Side-chain replacements in an antibody Fv modelled against a Roseateles aminotransferase

One glutamine stood out at this site on the Roseateles aminotransferase, lying on a helix with the starting antibody's light-chain loops gathered around it. The complexes described here were all modelled, and every binding outcome is a prediction drawn from them rather than a measurement.

Target: MNSVSTPTAAAAIIDVRQIPPSQRHGLIFQHFESLPIGAWFDLHSDHEPLPLKQQFQALWPGQFDWEVLEGGPQQWRLRIGRRPAGKSCCGCCGGAAN

Starting Fv: VH: QVQLQESGPGLVKPSETLSLTCTVSGFEVEDHFWHWVRQAPGKGLEWLGVIMYGGKTKYNTPFTSRLTISVDTSKNQFSLKLSSVTAADTAVYYCARLDHEDGNHWGQGTLVTVSS VL: EIVLTQSPDFQSVTPKEKVTITCRASQSVSTFFHWYQQKPDQSPKLLIKHVSTLESGIPSRFSGSGSGTDFTLTINSLEAEDAATYYCQQDKNYRATFGQGTKLEIK

In silico complex, binder last:
Amino acid sequence: MNSVSTPTAAAAIIDVRQIPPSQRHGLIFQHFESLPIGAWFDLHSDHEPLPLKQQFQALWPGQFDWEVLEGGPQQWRLRIGRRPAGKSCCGCCGGAAN
Amino acid sequence: QVQLQESGPGLVKPSETLSLTCTVSGFEVEDHFWHWVRQAPGKGLEWLGVIMYGGKTKYNTPFTSRLTISVDTSKNQFSLKLSSVTAADTAVYYCARLDHEDGNHWGQGTLVTVSS
Amino acid sequence: EIVLTQSPDFQSVTPKEKVTITCRASQSVSTFFHWYQQKPDQSPKLLIKHVSTLESGIPSRFSGSGSGTDFTLTINSLEAEDAATYYCQQDKNYRATFGQGTKLEIK
Repeated sequence: MNSVSTPTAAAAIIDVRQIPPSQRHGLIFQHFESLPIGAWFDLHSDHEPLPLKQQFQALWPGQFDWEVLEGGPQQWRLRIGRRPAGKSCCGCCGGAAN
Repeated sequence: QVQLQESGPGLVKPSETLSLTCTVSGFEVEDHFWHWVRQAPGKGLEWLGVIMYGGKTKYNTPFTSRLTISVDTSKNQFSLKLSSVTAADTAVYYCARLDHEDGNHWGQGTLVTVSS
Repeated sequence: EIVLTQSPDFQSVTPKEKVTITCRASQSVSTFFHWYQQKPDQSPKLLIKHVSTLESGIPSRFSGSGSGTDFTLTINSLEAEDAATYYCQQDKNYRATFGQGTKLEIK
């Protein structure tokens, strides 16, 4: 009896209202980098943090999901998931520098 | 509170490398996005580039071959190197945190003159 | 590259009057559009972020509007201290560009 159990992890919750502004982005980025592929965490905020979404797009294009679970007015809840890197060509294949 | 201060030589000879450092206090330099912006005398603001979390950079297209932005976490600084300068590179250089979520911070600017 | 074109380049205005400055982007910048004020020998100062949100400490006589490619900064009831050069700025995908600037003088 040693079946492989799939870990049932409760999604971590990061409440930015409880984090000093100087530490928010670093903590969020470090947490995202530590996520397994396919895992997610939830972000609680008093607004939709579109600038943060743009930072994710700049840092990890195509490698994250962004889902609004609750859109105010009292609270915003976002789910941020880590996607596998998309299929890439085997390096920059000859002739297609892409 | 966050403070940024540019430092470096105010005079650089043509064809040499312009090198500036921005000292950051109040924030850990490795956790944020940091910009360089310049302004030639009597002219508008020109964005040069950004260094992001994890060291990834984006440079304004005309500067991609000459510009390097880097971070020194041990000194809480980030830096600009611009190679092969000409008189057209004479400007006030600003370091900045252009975070339109949590706040916007600029250094005081430092004039760099490119002259023989 | 996203080019920002401001209008006008220069404007001289009587105090307490309304001022409008426009900025057009060469492609959509969504909401990643901001306005800065710069007084002589000073660093730029953020006025309005994300099209229409006033930065903390900015007087309510300043407002921003627009969407996509066409944006407007409005100063209602101009004050003498508002004499400055104004820049629009976009930072879509963290590749920033600035408009050429609008110099505002006050009579």

Numbering runs sequentially along each chain, without an antibody scheme, and makes that target glutamine Q54. Each trial was compared with the parent, meaning the best design up to that point.

Trial 1, heavy-chain D31→V in CDR-H1, left predicted binding about the same. Valine rested against target G26 just as aspartate had, which suggests that the negative charge contributed little there.

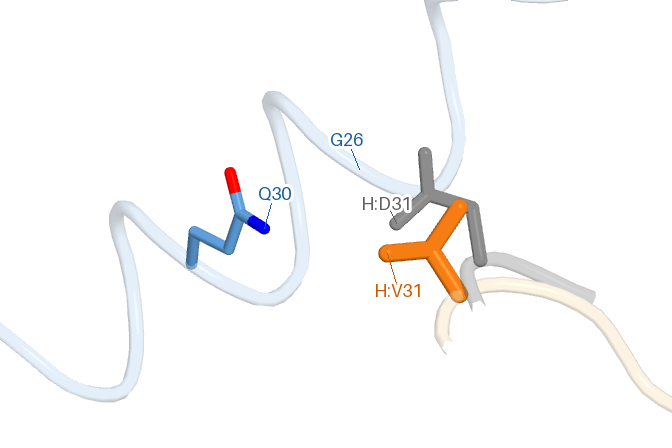
Heavy-chain D31→V beside target G26 and Q30, with the old side chain gray, the new one orange and target residues blue. Only one of the repeated predictions is pictured each time, with dashes for its possible hydrogen bonds; a bond that most other predictions lack is treated as absent in the text.

Trial 2 combined heavy-chain D31→Y and D99→E, giving a better predicted binder that became the parent. Tyrosine kept the contact with target G26 and reached Q30, packing and hydrogen bonding there. In CDR-H3, the aspartate had only grazed target H25 and Q55, whereas the longer glutamate hydrogen bonded to Q55. Extra reach may have outweighed losses that included the salt bridge from heavy-chain D102 to target R24, but neither replacement can be credited alone.

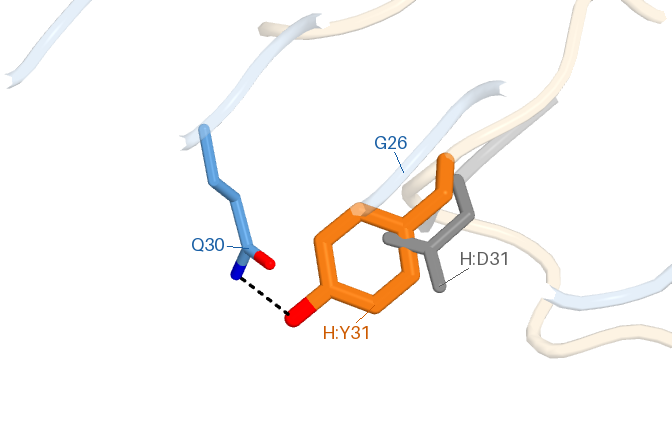
Heavy-chain D31→Y beside target G26 and Q30.

In trial 3, heavy-chain E101→D in CDR-H3 was level with the parent by the score and was not kept. The shorter acid gave up packing and a hydrogen bond with target H47 and lay against P51 instead, apparently an even trade.

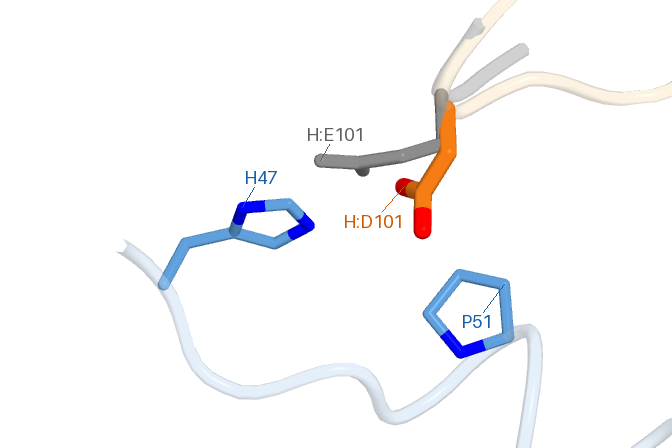
Heavy-chain E101→D near target H47 and P51.

Heavy-chain G26→Y, in trial 4, made no real difference to the modelled interaction. The CDR-H1 glycine had scarcely reached target S22, and tyrosine packed against it. Elsewhere, light-chain contacts with target L50 and Q54 were lost, possibly cancelling the gain. Glycine stayed.

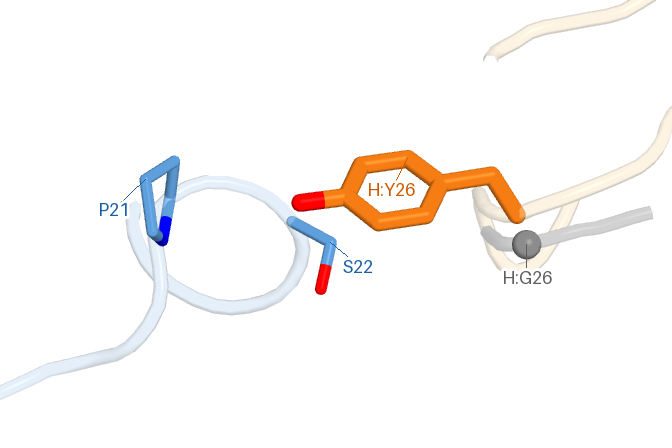
Heavy-chain G26→Y near target P21 and S22.

With heavy-chain G54→R in trial 5, the modelled interaction got stronger, and the arginine was carried forward. Glycine at this CDR-H2 position had made no lasting contact, while arginine formed a salt bridge with target E33. A long, positive side chain seems well suited to reaching that helical glutamate.

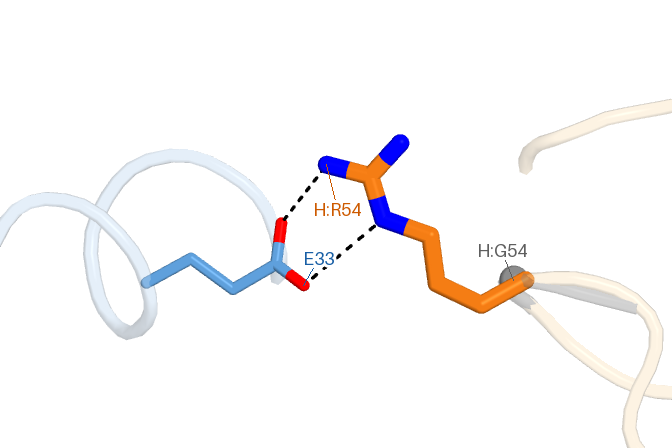
Heavy-chain G54→R with target E33.

Trial 6 repeated heavy-chain E101→D on the new parent and gave an equivalent predicted binder, so glutamate remained. Aspartate kept the packing on target P51 but let go of H47, implying that the hydrogen bond to this loop histidine was dispensable.

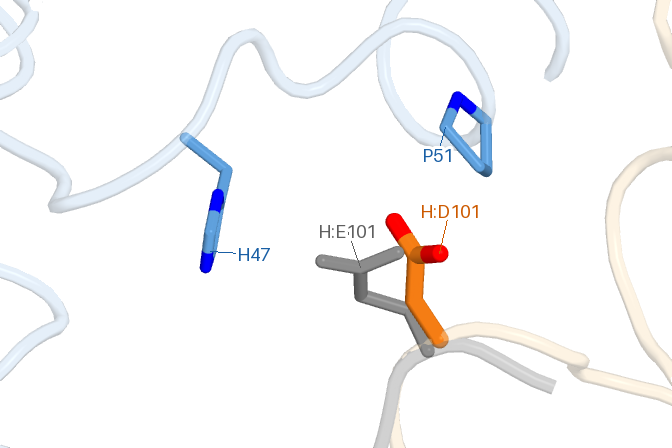
Heavy-chain E101→D alongside target H47 and P51.

Trial 7 paired heavy-chain K56→W with D102→M and was far inferior by the score. The CDR-H2 lysine had hydrogen bonded to the backbone of target A58 and L59, and tryptophan retained only the packing on L59. In CDR-H3, methionine settled on target H25, which aspartate had merely brushed. Lysine suits the exposed carbonyls at a helix end, so its loss is a plausible cause, though the methionine may also have mattered. Both were discarded.

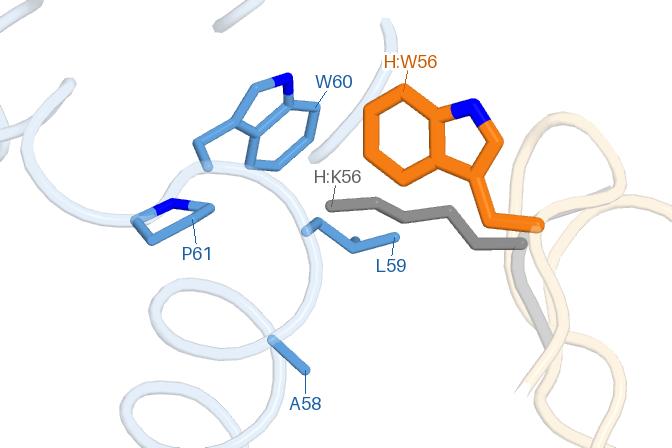
Heavy-chain K56→W near target A58, L59, W60 and P61.

Light-chain K92→L in trial 8 left the modelled interaction essentially unchanged, and the parent stood. Both side chains at this CDR-L3 position only skimmed target Q54, so there was probably little to gain or lose.

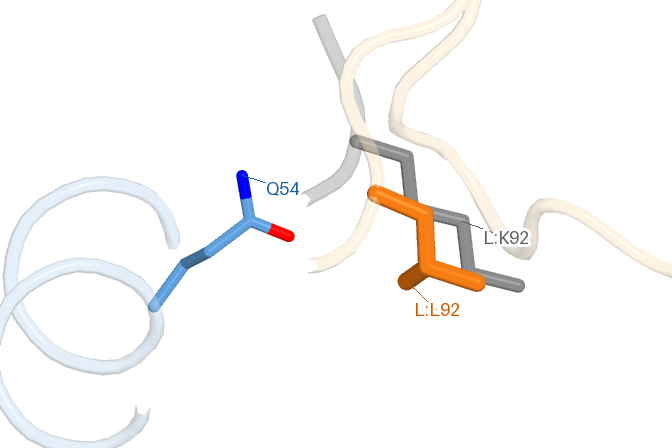
Light-chain K92→L beside target Q54.

Trial 9, heavy-chain F27→N in CDR-H1, produced a poorer predicted binder and was dropped. The ring had lain across target P21 and S22, whereas asparagine hardly met S22. Heavy-chain E99 also lost its hydrogen bond to target Q55. Aromatic rings pack well on proline, and a small amide was probably an inadequate substitute.

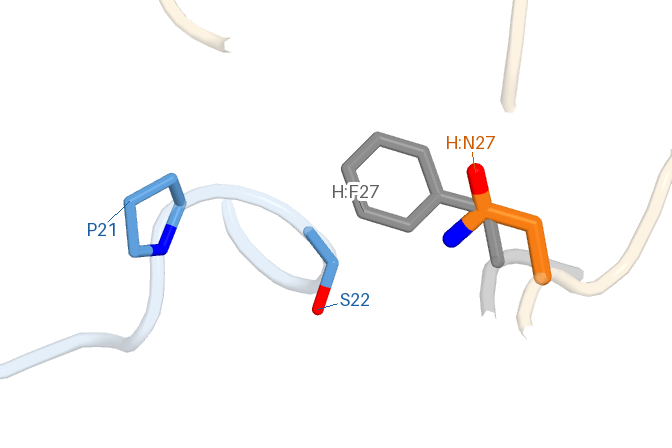
Heavy-chain F27→N beside target P21 and S22.

In trial 10, heavy-chain E99→F roughly tied with the parent by the score and was not adopted. A hydrogen bond to target Q55 gave way to packing against H25, P51, L52 and Q55. The position apparently accepted either chemistry, and touching more of the target brought no advantage in itself.

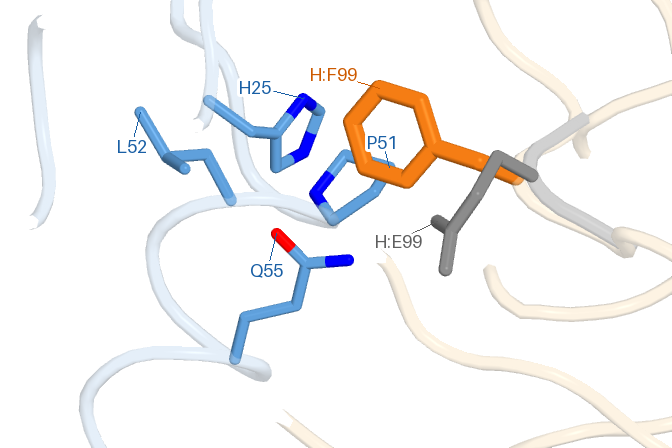
Heavy-chain E99→F among target H25, P51, L52 and Q55.

Heavy-chain Y53→H in trial 11 made the modelled interaction weaker, so the CDR-H2 tyrosine stayed. Histidine preserved the hydrogen bond to target E33 and the contacts with F29 and L59, but no longer packed against E33 or W60. The larger ring probably covered this mostly hydrophobic patch more fully.

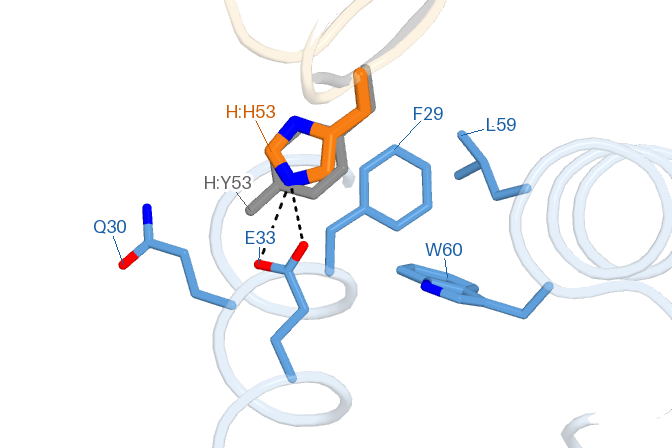
Heavy-chain Y53→H among target F29, Q30, E33, L59 and W60.

Trial 12, heavy-chain R54→E, gave a much poorer predicted binder and was rejected. In place of the salt bridge, a negative charge now sat close to target E33. Together with the earlier glycine comparison, this points to charge complementarity as the requirement here.

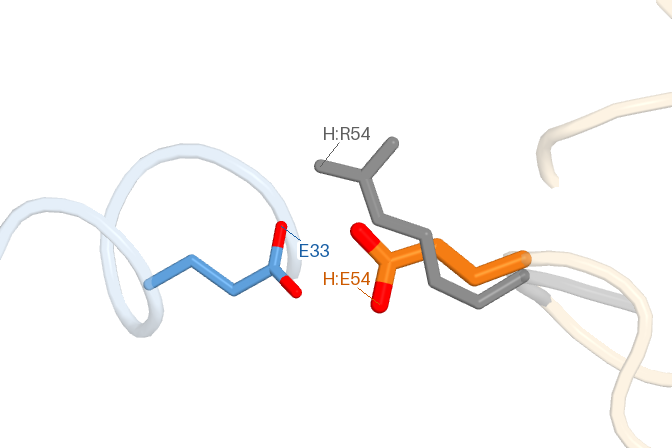
Heavy-chain R54→E with target E33.

Light-chain Y94→N, in trial 13, was superior by the score and joined the parent. The CDR-L3 tyrosine had packed against target Q54 and Q55 and hydrogen bonded to Q55. Asparagine left Q55 but stayed against Q54 and bonded to its backbone. Meanwhile, heavy-chain Y31 gained packing on target H25, and light-chain F32 on target P51. The compact amide may have let the surrounding loops fit more closely.

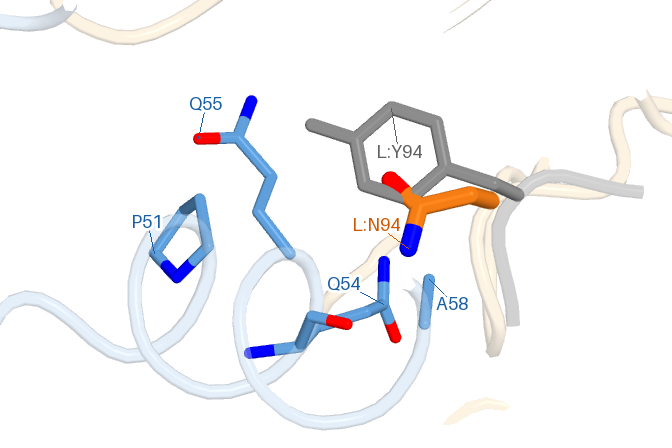
Light-chain Y94→N near target P51, Q54, Q55 and A58.

Trial 14 introduced heavy-chain K58→P in CDR-H2, with no appreciable change in predicted binding. Lysine had been at the fringe of target A58, and proline made no consistent contact, although heavy-chain M52 now met that alanine. The position looked peripheral, and lysine was retained.

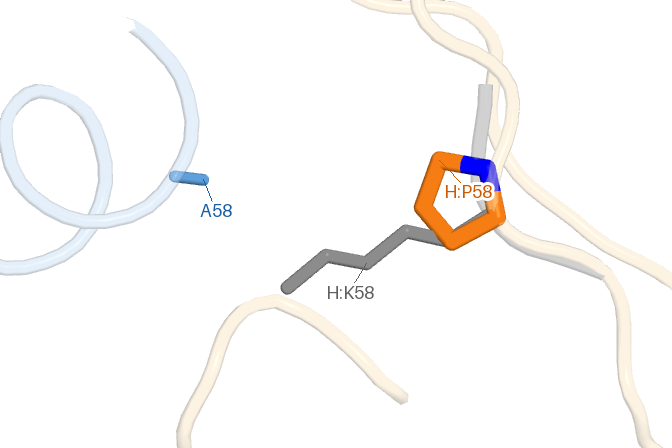
Heavy-chain K58→P near target A58.

When trial 15 combined heavy-chain Y31→R with light-chain N94→P, the modelled interaction got much weaker. Arginine hydrogen bonded to target Q30 but lacked tyrosine's packing along H25, G26 and Q30. Proline, which cannot donate a hydrogen bond, touched target A58 instead of Q54, and neighbouring light-chain N93 also lost its backbone bond to Q54. Either replacement could have been responsible, and neither was kept.

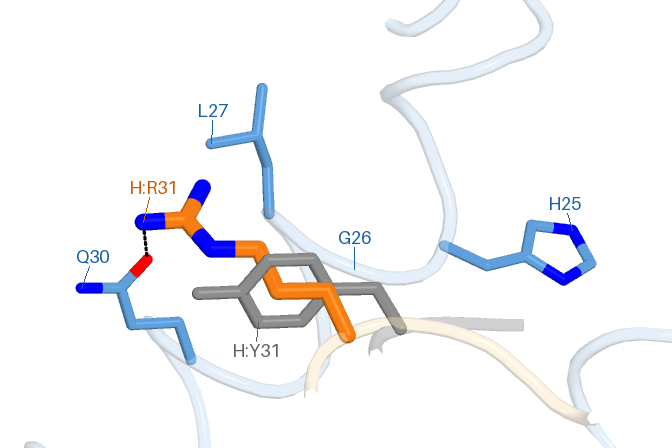
Heavy-chain Y31→R beside target H25, G26, L27 and Q30.

Trial 16, heavy-chain N104→H with light-chain N94→F, was inferior by the score and was set aside. Neither residue at the CDR-H3 position engaged the target steadily. Phenylalanine spread over target Q54, Q55 and A58 but lost the bond to the Q54 backbone. That fits the earlier preference for asparagine over tyrosine, though an indirect effect of the histidine cannot be excluded.

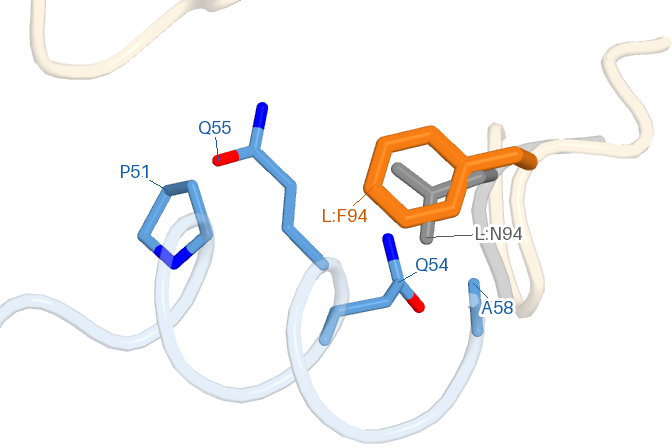
Light-chain N94→F near target P51, Q54, Q55 and A58.

Heavy-chain F33→H and light-chain N93→T together made trial 17 a far poorer predicted binder, and the parent was retained. Histidine in CDR-H1 still met target F29 and Q55 but not L59, and its loop neighbours lost packing on target P21 and H25. Threonine preserved the backbone hydrogen bond to target Q54. The contacts therefore cast more suspicion on the smaller, more polar ring, although it was never tested alone.

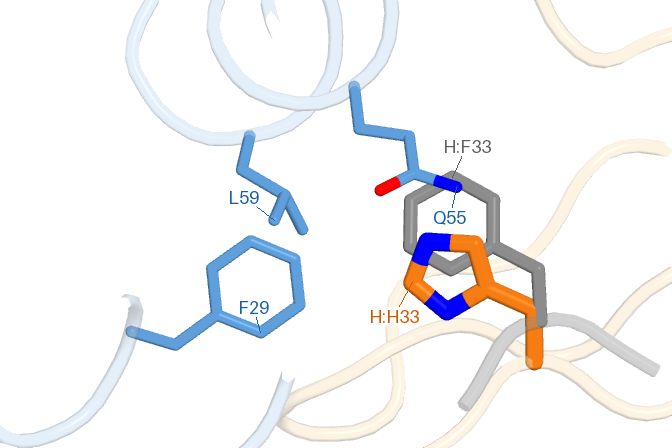
Heavy-chain F33→H among target F29, Q55 and L59.

Trial 18 brought together heavy-chain R54→H and E99→R, and proved greatly inferior by the score. Histidine packed and hydrogen bonded with target E33 but made no salt bridge. The new arginine bonded to target H25, whereas glutamate in this parent had bonded to both H25 and Q55. CDR-H1 also lost contacts with target S22 and F29. The missing charge pair probably contributed, but the effects were not separated, and both replacements were dropped.

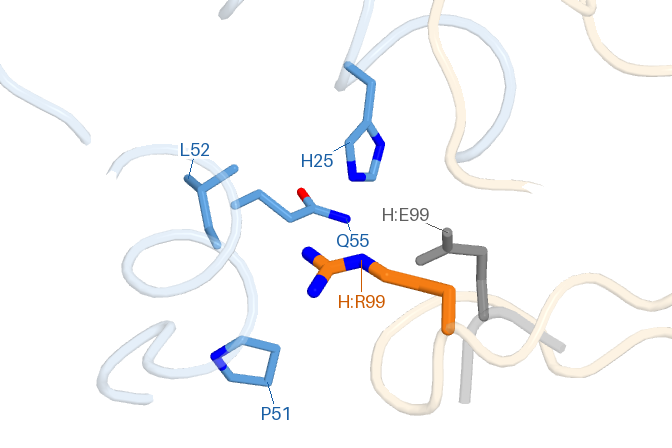
Heavy-chain E99→R among target H25, P51, L52 and Q55.

The best design overall came from trial 13 and was a far better predicted binder than the start, with a confidently modelled interface. It carried heavy-chain D31→Y, G54→R and D99→E, plus light-chain Y94→N.

Final Fv: VH: QVQLQESGPGLVKPSETLSLTCTVSGFEVEYHFWHWVRQAPGKGLEWLGVIMYRGKTKYNTPFTSRLTISVDTSKNQFSLKLSSVTAADTAVYYCARLEHEDGNHWGQGTLVTVSS VL: EIVLTQSPDFQSVTPKEKVTITCRASQSVSTFFHWYQQKPDQSPKLLIKHVSTLESGIPSRFSGSGSGTDFTLTINSLEAEDAATYYCQQDKNNRATFGQGTKLEIK

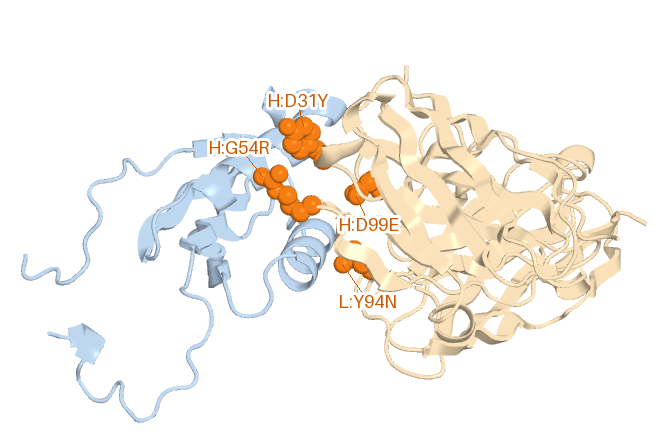
The whole final complex, with the target pale blue, the binder pale orange and side chains that differ from the start as orange spheres.

For this target, the predictions favored heavy-chain aromatics along the helices: F27 on target P21 and S22, Y31 along target H25, G26 and Q30, and F33 and Y53 over the patch around target F29 and L59. Beside these, they favored a positive heavy-chain R54 opposite target E33 and, less certainly, heavy-chain K56 donating to the backbone of target A58. On the light chain, they preferred a small polar N94 at target Q54, which the backbones of light-chain D91 and N93 also held. Heavy-chain 99 accepted glutamate or phenylalanine, while heavy-chain 26, 58 and 101 and light-chain 92 were indifferent to the replacements tried. The predictions argued against placing an acid beside target E33, exchanging the heavy-chain aromatics for more polar residues, or putting a bulky ring at light-chain 94.